Student: This site mixes greasy side chains, charged ones and strand backbone. How does a binder cover the first while satisfying the polar groups beside them? The target is a peptidase S24/S26A/S26B/S26C domain-containing protein from unclassified Candidatus Rokubacteria.

Target sequence: MIDLLRDVLAREGACWVREASPSMAPLVRPGDELCLTPVPPARLRAGALVGYRRADRLVVHRVLARRRAFVVTKGDALGDPDSPVAWEDVVGRVVALRTPAGRRVDLAAFPWPLLDRALAVLAVVGARFEPGGPAWKALRAPFHLVARLARGAR

Starting nanobody, numbered sequentially rather than by an antibody scheme: QVQLQESGGGLVQAGGSLRLSCAKSGRTYGTDIMGWFRQAPGKEREFVAAILWRSGSTNYADSVKGRFTILRDKGMNTAYLQMNSLEPEDTAVYYCAADEVFPLRAEEFQFWGQGTQVTVSS

This is the structural model for those sequences.
Amino acid sequence: MIDLLRDVLAREGACWVREASPSMAPLVRPGDELCLTPVPPARLRAGALVGYRRADRLVVHRVLARRRAFVVTKGDALGDPDSPVAWEDVVGRVVALRTPAGRRVDLAAFPWPLLDRALAVLAVVGARFEPGGPAWKALRAPFHLVARLARGAR
Amino acid sequence: QVQLQESGGGLVQAGGSLRLSCAKSGRTYGTDIMGWFRQAPGKEREFVAAILWRSGSTNYADSVKGRFTILRDKGMNTAYLQMNSLEPEDTAVYYCAADEVFPLRAEEFQFWGQGTQVTVSS
Repeated sequence: MIDLLRDVLAREGACWVREASPSMAPLVRPGDELCLTPVPPARLRAGALVGYRRADRLVVHRVLARRRAFVVTKGDALGDPDSPVAWEDVVGRVVALRTPAGRRVDLAAFPWPLLDRALAVLAVVGARFEPGGPAWKALRAPFHLVARLARGAR
Repeated sequence: QVQLQESGGGLVQAGGSLRLSCAKSGRTYGTDIMGWFRQAPGKEREFVAAILWRSGSTNYADSVKGRFTILRDKGMNTAYLQMNSLEPEDTAVYYCAADEVFPLRAEEFQFWGQGTQVTVSS
């Protein structure tokens, strides 16, 4: 299935996929649909949401940093960064989400380049603290605020 | 809602050919994908072939490459699985599946047919 997804992206330029994981909560939730597009390595910036292959699955996580041989990623809801992601395992960048209720969020539009960057910085800083501790919880508040504003009032 | 109806299953001798059909009723949007899956008794359902409805791009399981062809006829709103050089190991219930977004796993297809039996005698 991932090889066919790559073919769709190469031929059509975009593809919607269904998210099953809570690892990107609160912004991305199970049941959301995500629009992937191809991304050249030079254009994948810290803060962007990236889809990458791990075994036979697609993982969608936030870019924390880029390196010459790999990219560093993390799920917003997780405590630790992922194992390094080789560039050849990158499938695409997420440019939009759509909730089960039909709300669409354009993640490529202003102010998302700024918000993405800020959230990535908070994720890097947050990884230094004990999950569940007071500093860690304080660093989570912007994630919840951004999700509420993007997805609408709860 | 999308409904899928398979036909064309049956008994065939090894080395023979068979064509399965899957009629799609209702409208699909977005990434419009159709696929064929099969399940032999006591085994998990496995991927056979998929086609992107609009572009006609195809993908096949290694076990059927060169023997099976997935086709679509947009005017008839129907997908086909042309099965050639059939082997006894191809004996299974064949299921048609469809989705409006790209399913990352077989169990994530939204719409399924009832299945049609294909039996290949040695």

Tutor: Every structure and change in binding here is computed, not measured. Initially, the binder's CDR2 loop meets a target helix around L4, V8 and R11, while CDR3 lies along the target strand from C15 to R18. Each step makes substitutions in the template, the best design so far.

Student: If we introduce P103W, should we expect the binder to improve?

Tutor: No, expect a large decline. Binder P103 only grazes target M1, and with tryptophan no reliable binding arrangement emerges. Proline may be shaping CDR3, or the large ring may not fit.

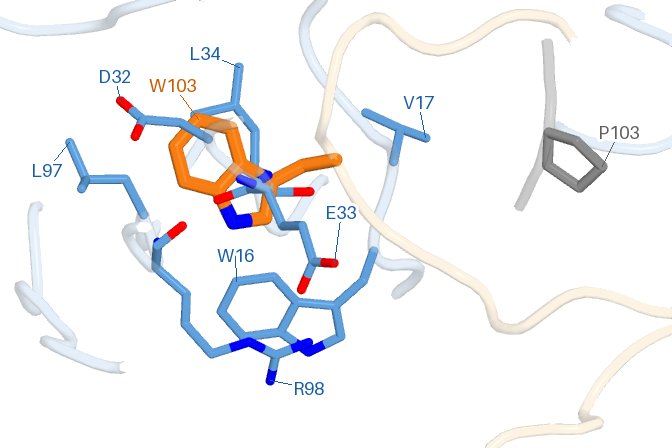
P103W overlaid on the earlier pose near target W16, V17 and E33, with the old side chain gray, the new one orange and target residues blue. In every panel, a dashed line is a polar contact in that particular model; only those that persist from model to model count as bonds in the text.

Student: I only have budget for improvements. Does L52A with L104M qualify?

Tutor: It qualifies; predicted binding rises sharply, and this becomes the template. In CDR3, leucine touches target V17 and L58, while the longer, flexible methionine also reaches R18, E19 and V60. In CDR2, alanine gives up most of leucine's contact with target V8. Binder S55 and N59 also gain hydrogen bonds. Methionine's reach is a plausible cause, but the pair shares the credit.

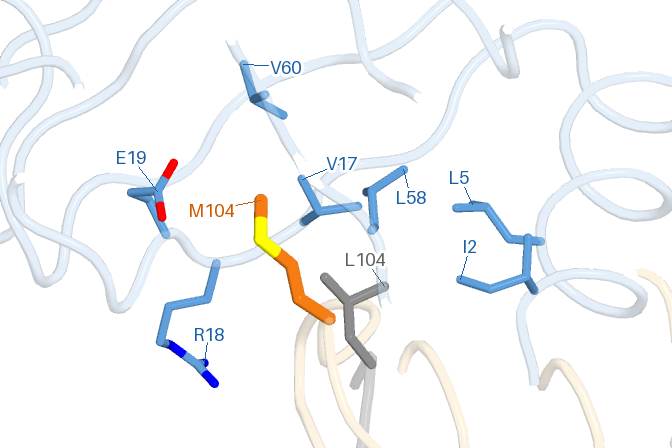
L104M beside target V17, R18, E19, L58 and V60.

Student: Does F102I weaken the interaction?

Tutor: Yes, it is predicted to, so the template stays. In CDR3, F102 covers target M1, L4, L5 and C15, and hydrogen-bonds backbone to backbone with W16 and R18. Isoleucine loses M1, L4 and the R18 bond. A shorter, branched side chain probably cannot span this greasy patch.

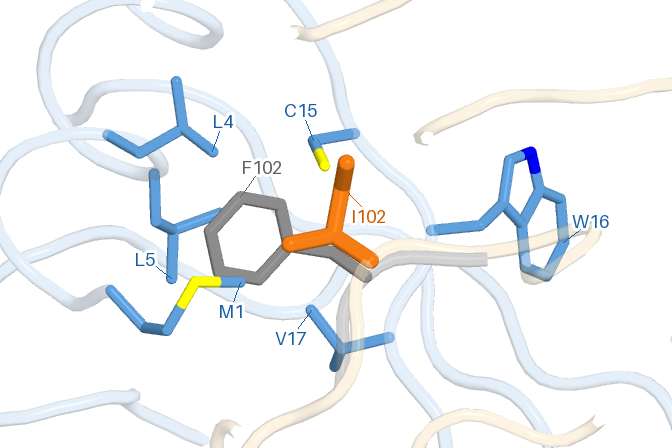
F102I among target M1, L4, L5, C15 and W16.

Student: Should we expect an improvement from T58I with R105Y?

Tutor: No, expect a steep decline. CDR2 position 58 hardly meets target L4 either way. In CDR3, tyrosine removes a like-charge pairing with target R57, still touches it and adds A20. That sounds favorable, and although binder S57 loses its hydrogen bond to target R11, the contacts don't clearly explain the drop.

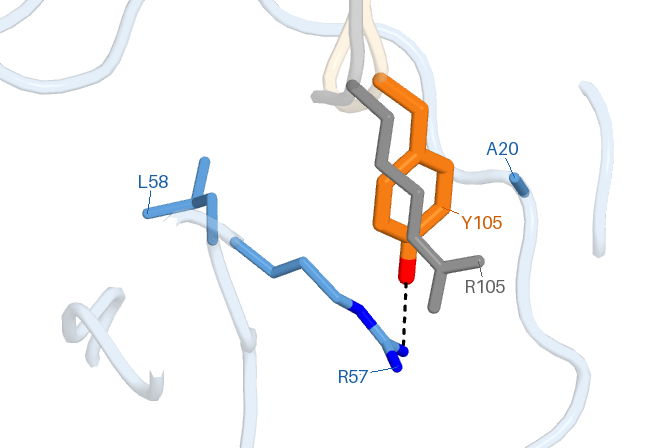
R105Y near target A20, R57 and L58.

Student: Does D99F earn a place in my budget?

Tutor: It doesn't; predicted binding falls heavily. In CDR3, D99 forms a salt bridge with target R18, and with phenylalanine the model finds no dependable complex. Lost charge, added bulk or both could be responsible.

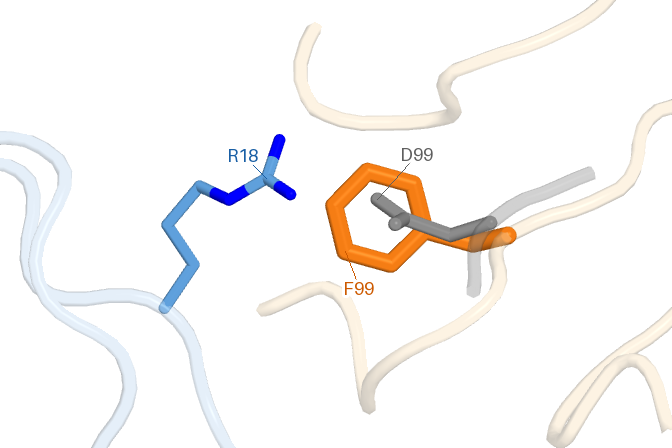
D99F beside target R18.

Student: Does F102D with F109N weaken the interaction?

Tutor: Yes, severely in the prediction, which leaves the binder's placement uncertain. Both CDR3 rings cover target M1, and F102 also covers L4, L5 and C15. Small polar replacements probably suit that nonpolar surface poorly, though their effects aren't separated.

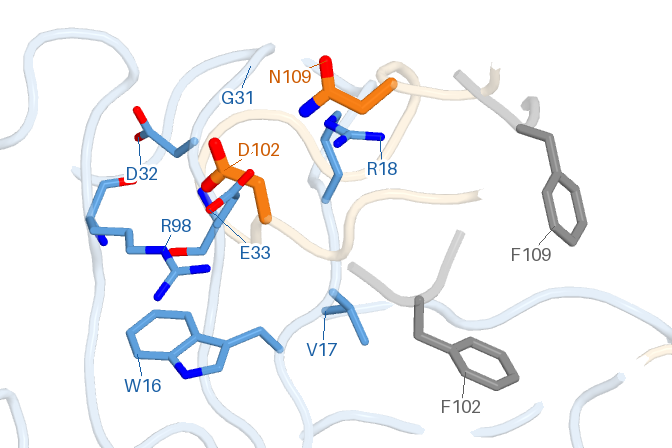
F102D and F109N overlaid on the earlier pose near target W16, V17 and R18.

Student: If we introduce D99E and F102M, should the binder improve?

Tutor: No, expect a large decline. Glutamate keeps the salt bridge to target R18. Methionine keeps the backbone bonds but trades target M1 for V17, which binder M104 stops touching. Similar chemistry may conceal a poorer fit, though so many contacts survive that the size of the drop is unexplained.

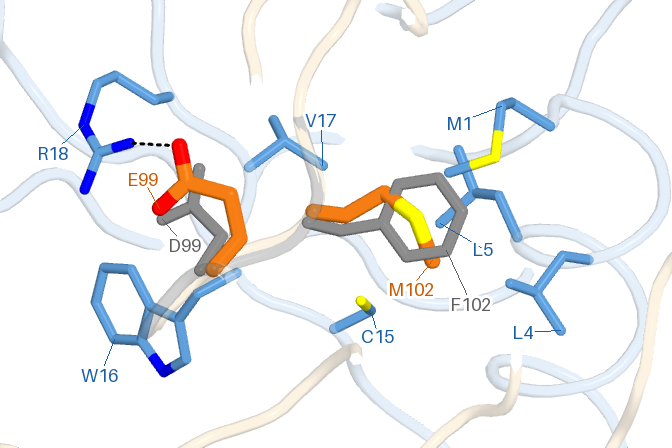
F102M and D99E with target M1, L4, L5, V17 and R18.

Student: Is D32L with N59D worth my budget?

Tutor: It is; predicted binding goes up, and both enter the template. CDR1 position 32 goes from brushing target W16 to brushing V8, E12 and C15. In CDR2, aspartate keeps asparagine's hydrogen bond to the target M1 backbone but loses L4. Binder Q110 gains contact with target R18, while binder S55 leaves target E12. Perhaps removing an acid near E12 helps, or adding one near the target's positive amino terminus does.

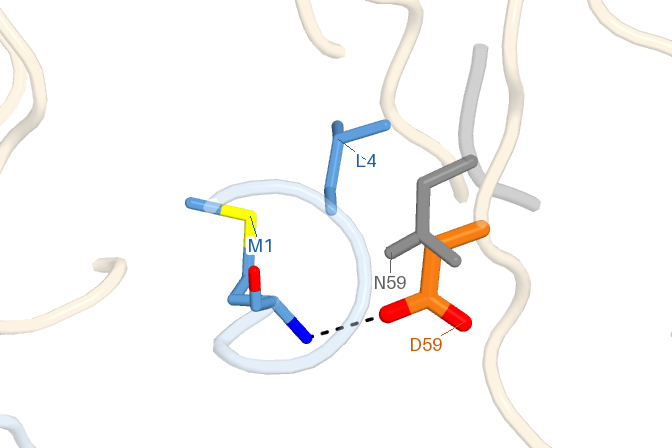
N59D beside target M1 and L4.

Student: Does A52L weaken the interaction?

Tutor: No, the predicted interaction tightens, making this the template. Alanine touches only target L4, whereas leucine spans L4, D7 and V8, probably filling the space against the helix better. This reversal also suggests that methionine drove the gain when L52A and L104M came together, although the background has since changed.

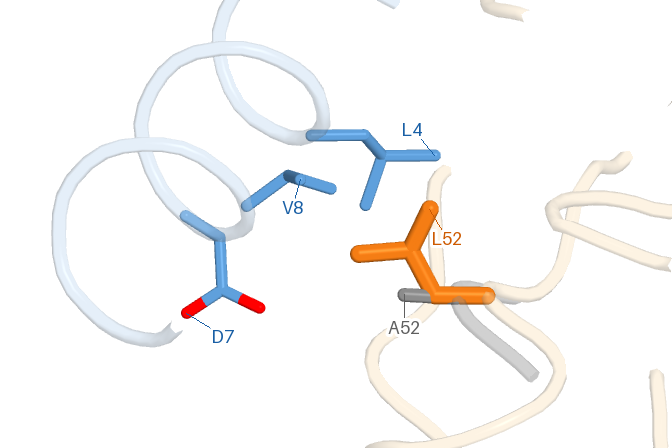
A52L against target L4, D7 and V8.

Student: Should we expect D99E with F102D to improve the binder?

Tutor: No, expect a major decline, with no trustworthy docked structure. In the template, binder D99 pairs with target R18, and binder F102 covers target M1, L4 and L5. Burying a carboxylate among those nonpolar residues would be costly, though the glutamate may contribute too.

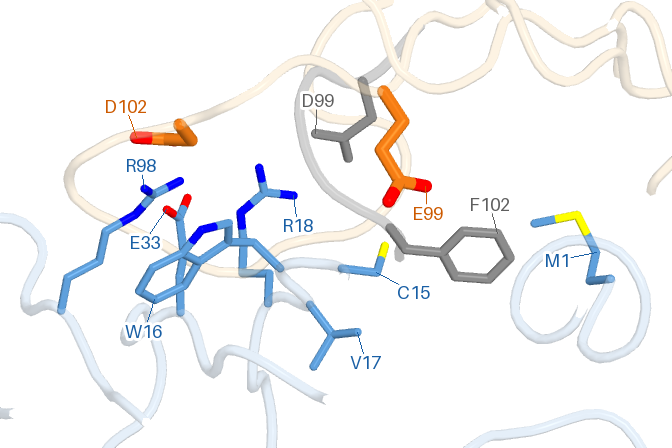
F102D and D99E overlaid on the earlier pose near target M1, W16 and R18.

Student: On my budget, does T58N with R105Y qualify?

Tutor: It doesn't; predicted binding drops sharply. Position 58 still only skims target L4, and tyrosine again touches target A20 and R57. Binder E107 gains a salt bridge to target R57, but binder M104 loses its backbone bond to target L58. Tyrosine is common to both declines and so is suspect, yet T58 changes each time too.

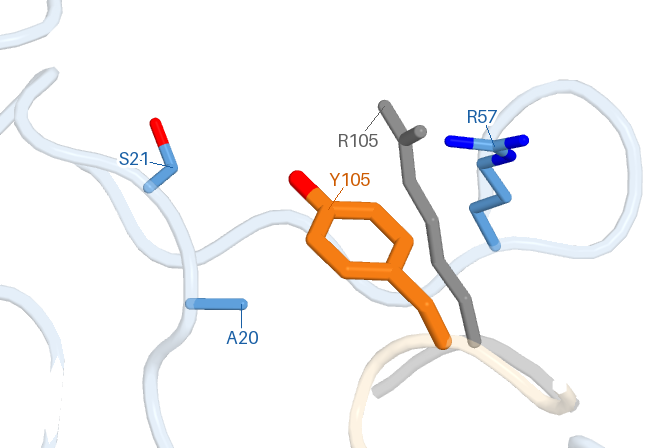
R105Y near target A20, S21 and R57.

Student: Does S55I with D99S weaken the interaction?

Tutor: No, the predicted interaction is essentially unaffected, and the template stays. In CDR2, isoleucine trades serine's hydrogen bond to target D7 for broader contact with D7, V8, R11 and E12. Serine at 99 gives up the salt bridge to target R18. A gain may offset a loss, or neither matters much. That bridge appears dispensable here, which points toward bulk as the trouble with D99F.

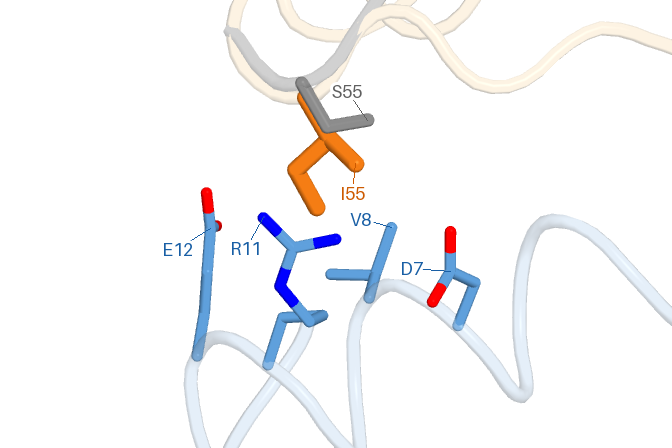
S55I beside target D7, V8, R11 and E12.

Student: If we introduce R54S and M104L, should the binder improve?

Tutor: No, expect a decline. In CDR2, serine loses arginine's salt bridge to target E12. Leucine at 104 keeps target V17 and L58 but loses R18, E19, V59, V60 and the backbone bond to L58. That fits a preference for methionine, though either loss could matter.

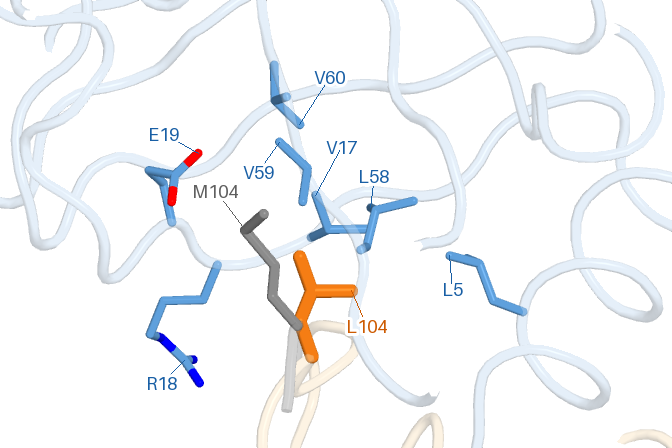
M104L among target V17, R18, E19, L58, V59 and V60.

Student: Does V101Q with F102W merit my budget?

Tutor: It doesn't; predicted binding goes down. In CDR3, valine touches target W16, R18 and E33; glutamine hydrogen-bonds to E33 but loses R18, as does binder Q110. Tryptophan keeps phenylalanine's contacts and adds target V17. The additions may not repay the lost cover around R18, or the larger ring may strain the fit.

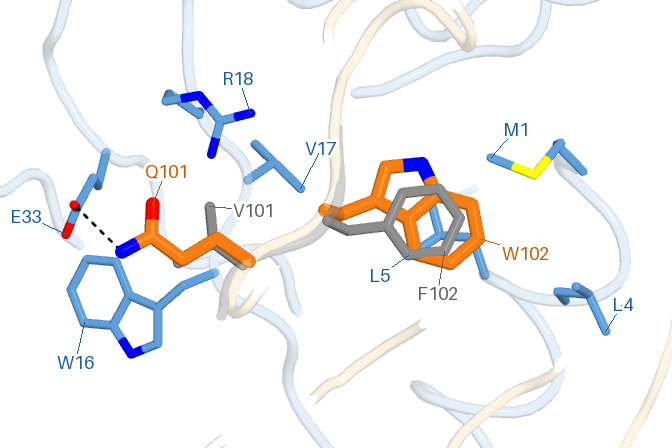
F102W and V101Q with target M1, L4, L5, W16, V17, R18 and E33.

Student: Does L32Y with L52F weaken the interaction?

Tutor: Yes, it is predicted to. Tyrosine at 32 makes firmer contact with target C15 than leucine does and hydrogen-bonds to the W16 backbone. But phenylalanine at 52 leaves target L4 and D7, keeping V8 and reaching E12. These rings may be too bulky to sit well beside the helix.

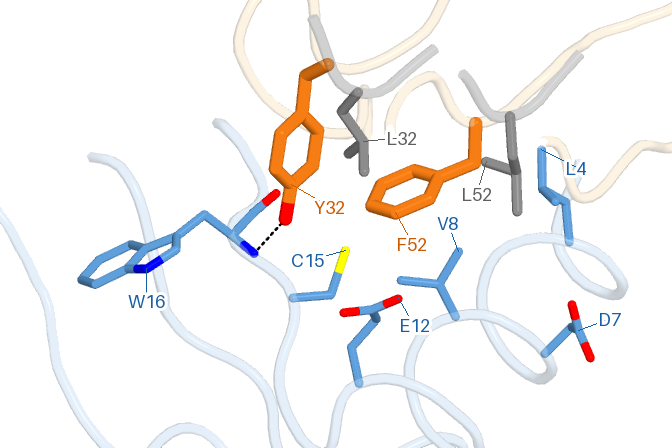
L52F and L32Y with target L4, D7, V8, E12, C15 and W16.

Student: Should we expect F102P to improve the binder?

Tutor: No, expect a large decline. Proline exchanges phenylalanine's contacts with target M1, L4 and L5 for C15. The backbone bond to target R18 survives, but the one to W16 disappears, consistent with proline having no amide hydrogen to donate. It probably costs both nonpolar cover and strand pairing.

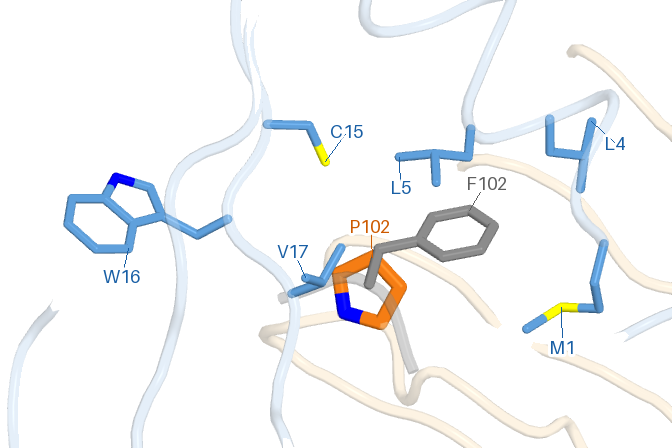
F102P near target M1, L4, L5, C15 and W16.

Student: Which design comes out best, and what does this target want?

Tutor: The template from the A52L step, predicted to bind far better than the start, with a confidently modelled interface. It carries D32L, N59D and L104M.

Final sequence: QVQLQESGGGLVQAGGSLRLSCAKSGRTYGTLIMGWFRQAPGKEREFVAAILWRSGSTDYADSVKGRFTILRDKGMNTAYLQMNSLEPEDTAVYYCAADEVFPMRAEEFQFWGQGTQVTVSS

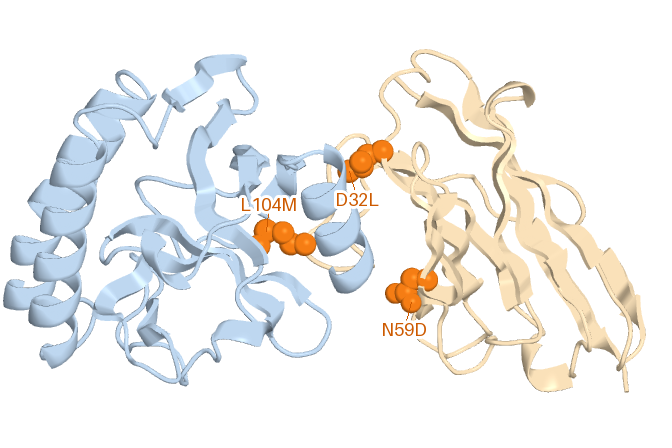
The final complex, with the target pale blue, the binder pale orange and side chains that differ from the start as orange spheres.

Tutor: The predictions favor nonpolar side chains that fit closely, alongside backbone pairing with the target's strands. Binder position 102 wants phenylalanine, covering target M1, L4 and L5 while bonding to the W16 and R18 backbone. Position 104 appears to want methionine, stretching between the strands carrying target V17 and L58. Position 52 wants leucine against the helix, with proline kept at 103.

Around that core, they favor binder L32 with D59, supported only as a pair. Binder R54 and D99 supply salt bridges to target E12 and R18, although the latter can go when S55I accompanies D99S.

They disfavor isoleucine or proline at 102 and large rings at 99 or 103. Aspartate at 102, glutamate at 99 and tyrosine at 105 also look risky, though each appears only in combination. Extra contacts or the removal of a like charge do not by themselves ensure better predicted binding.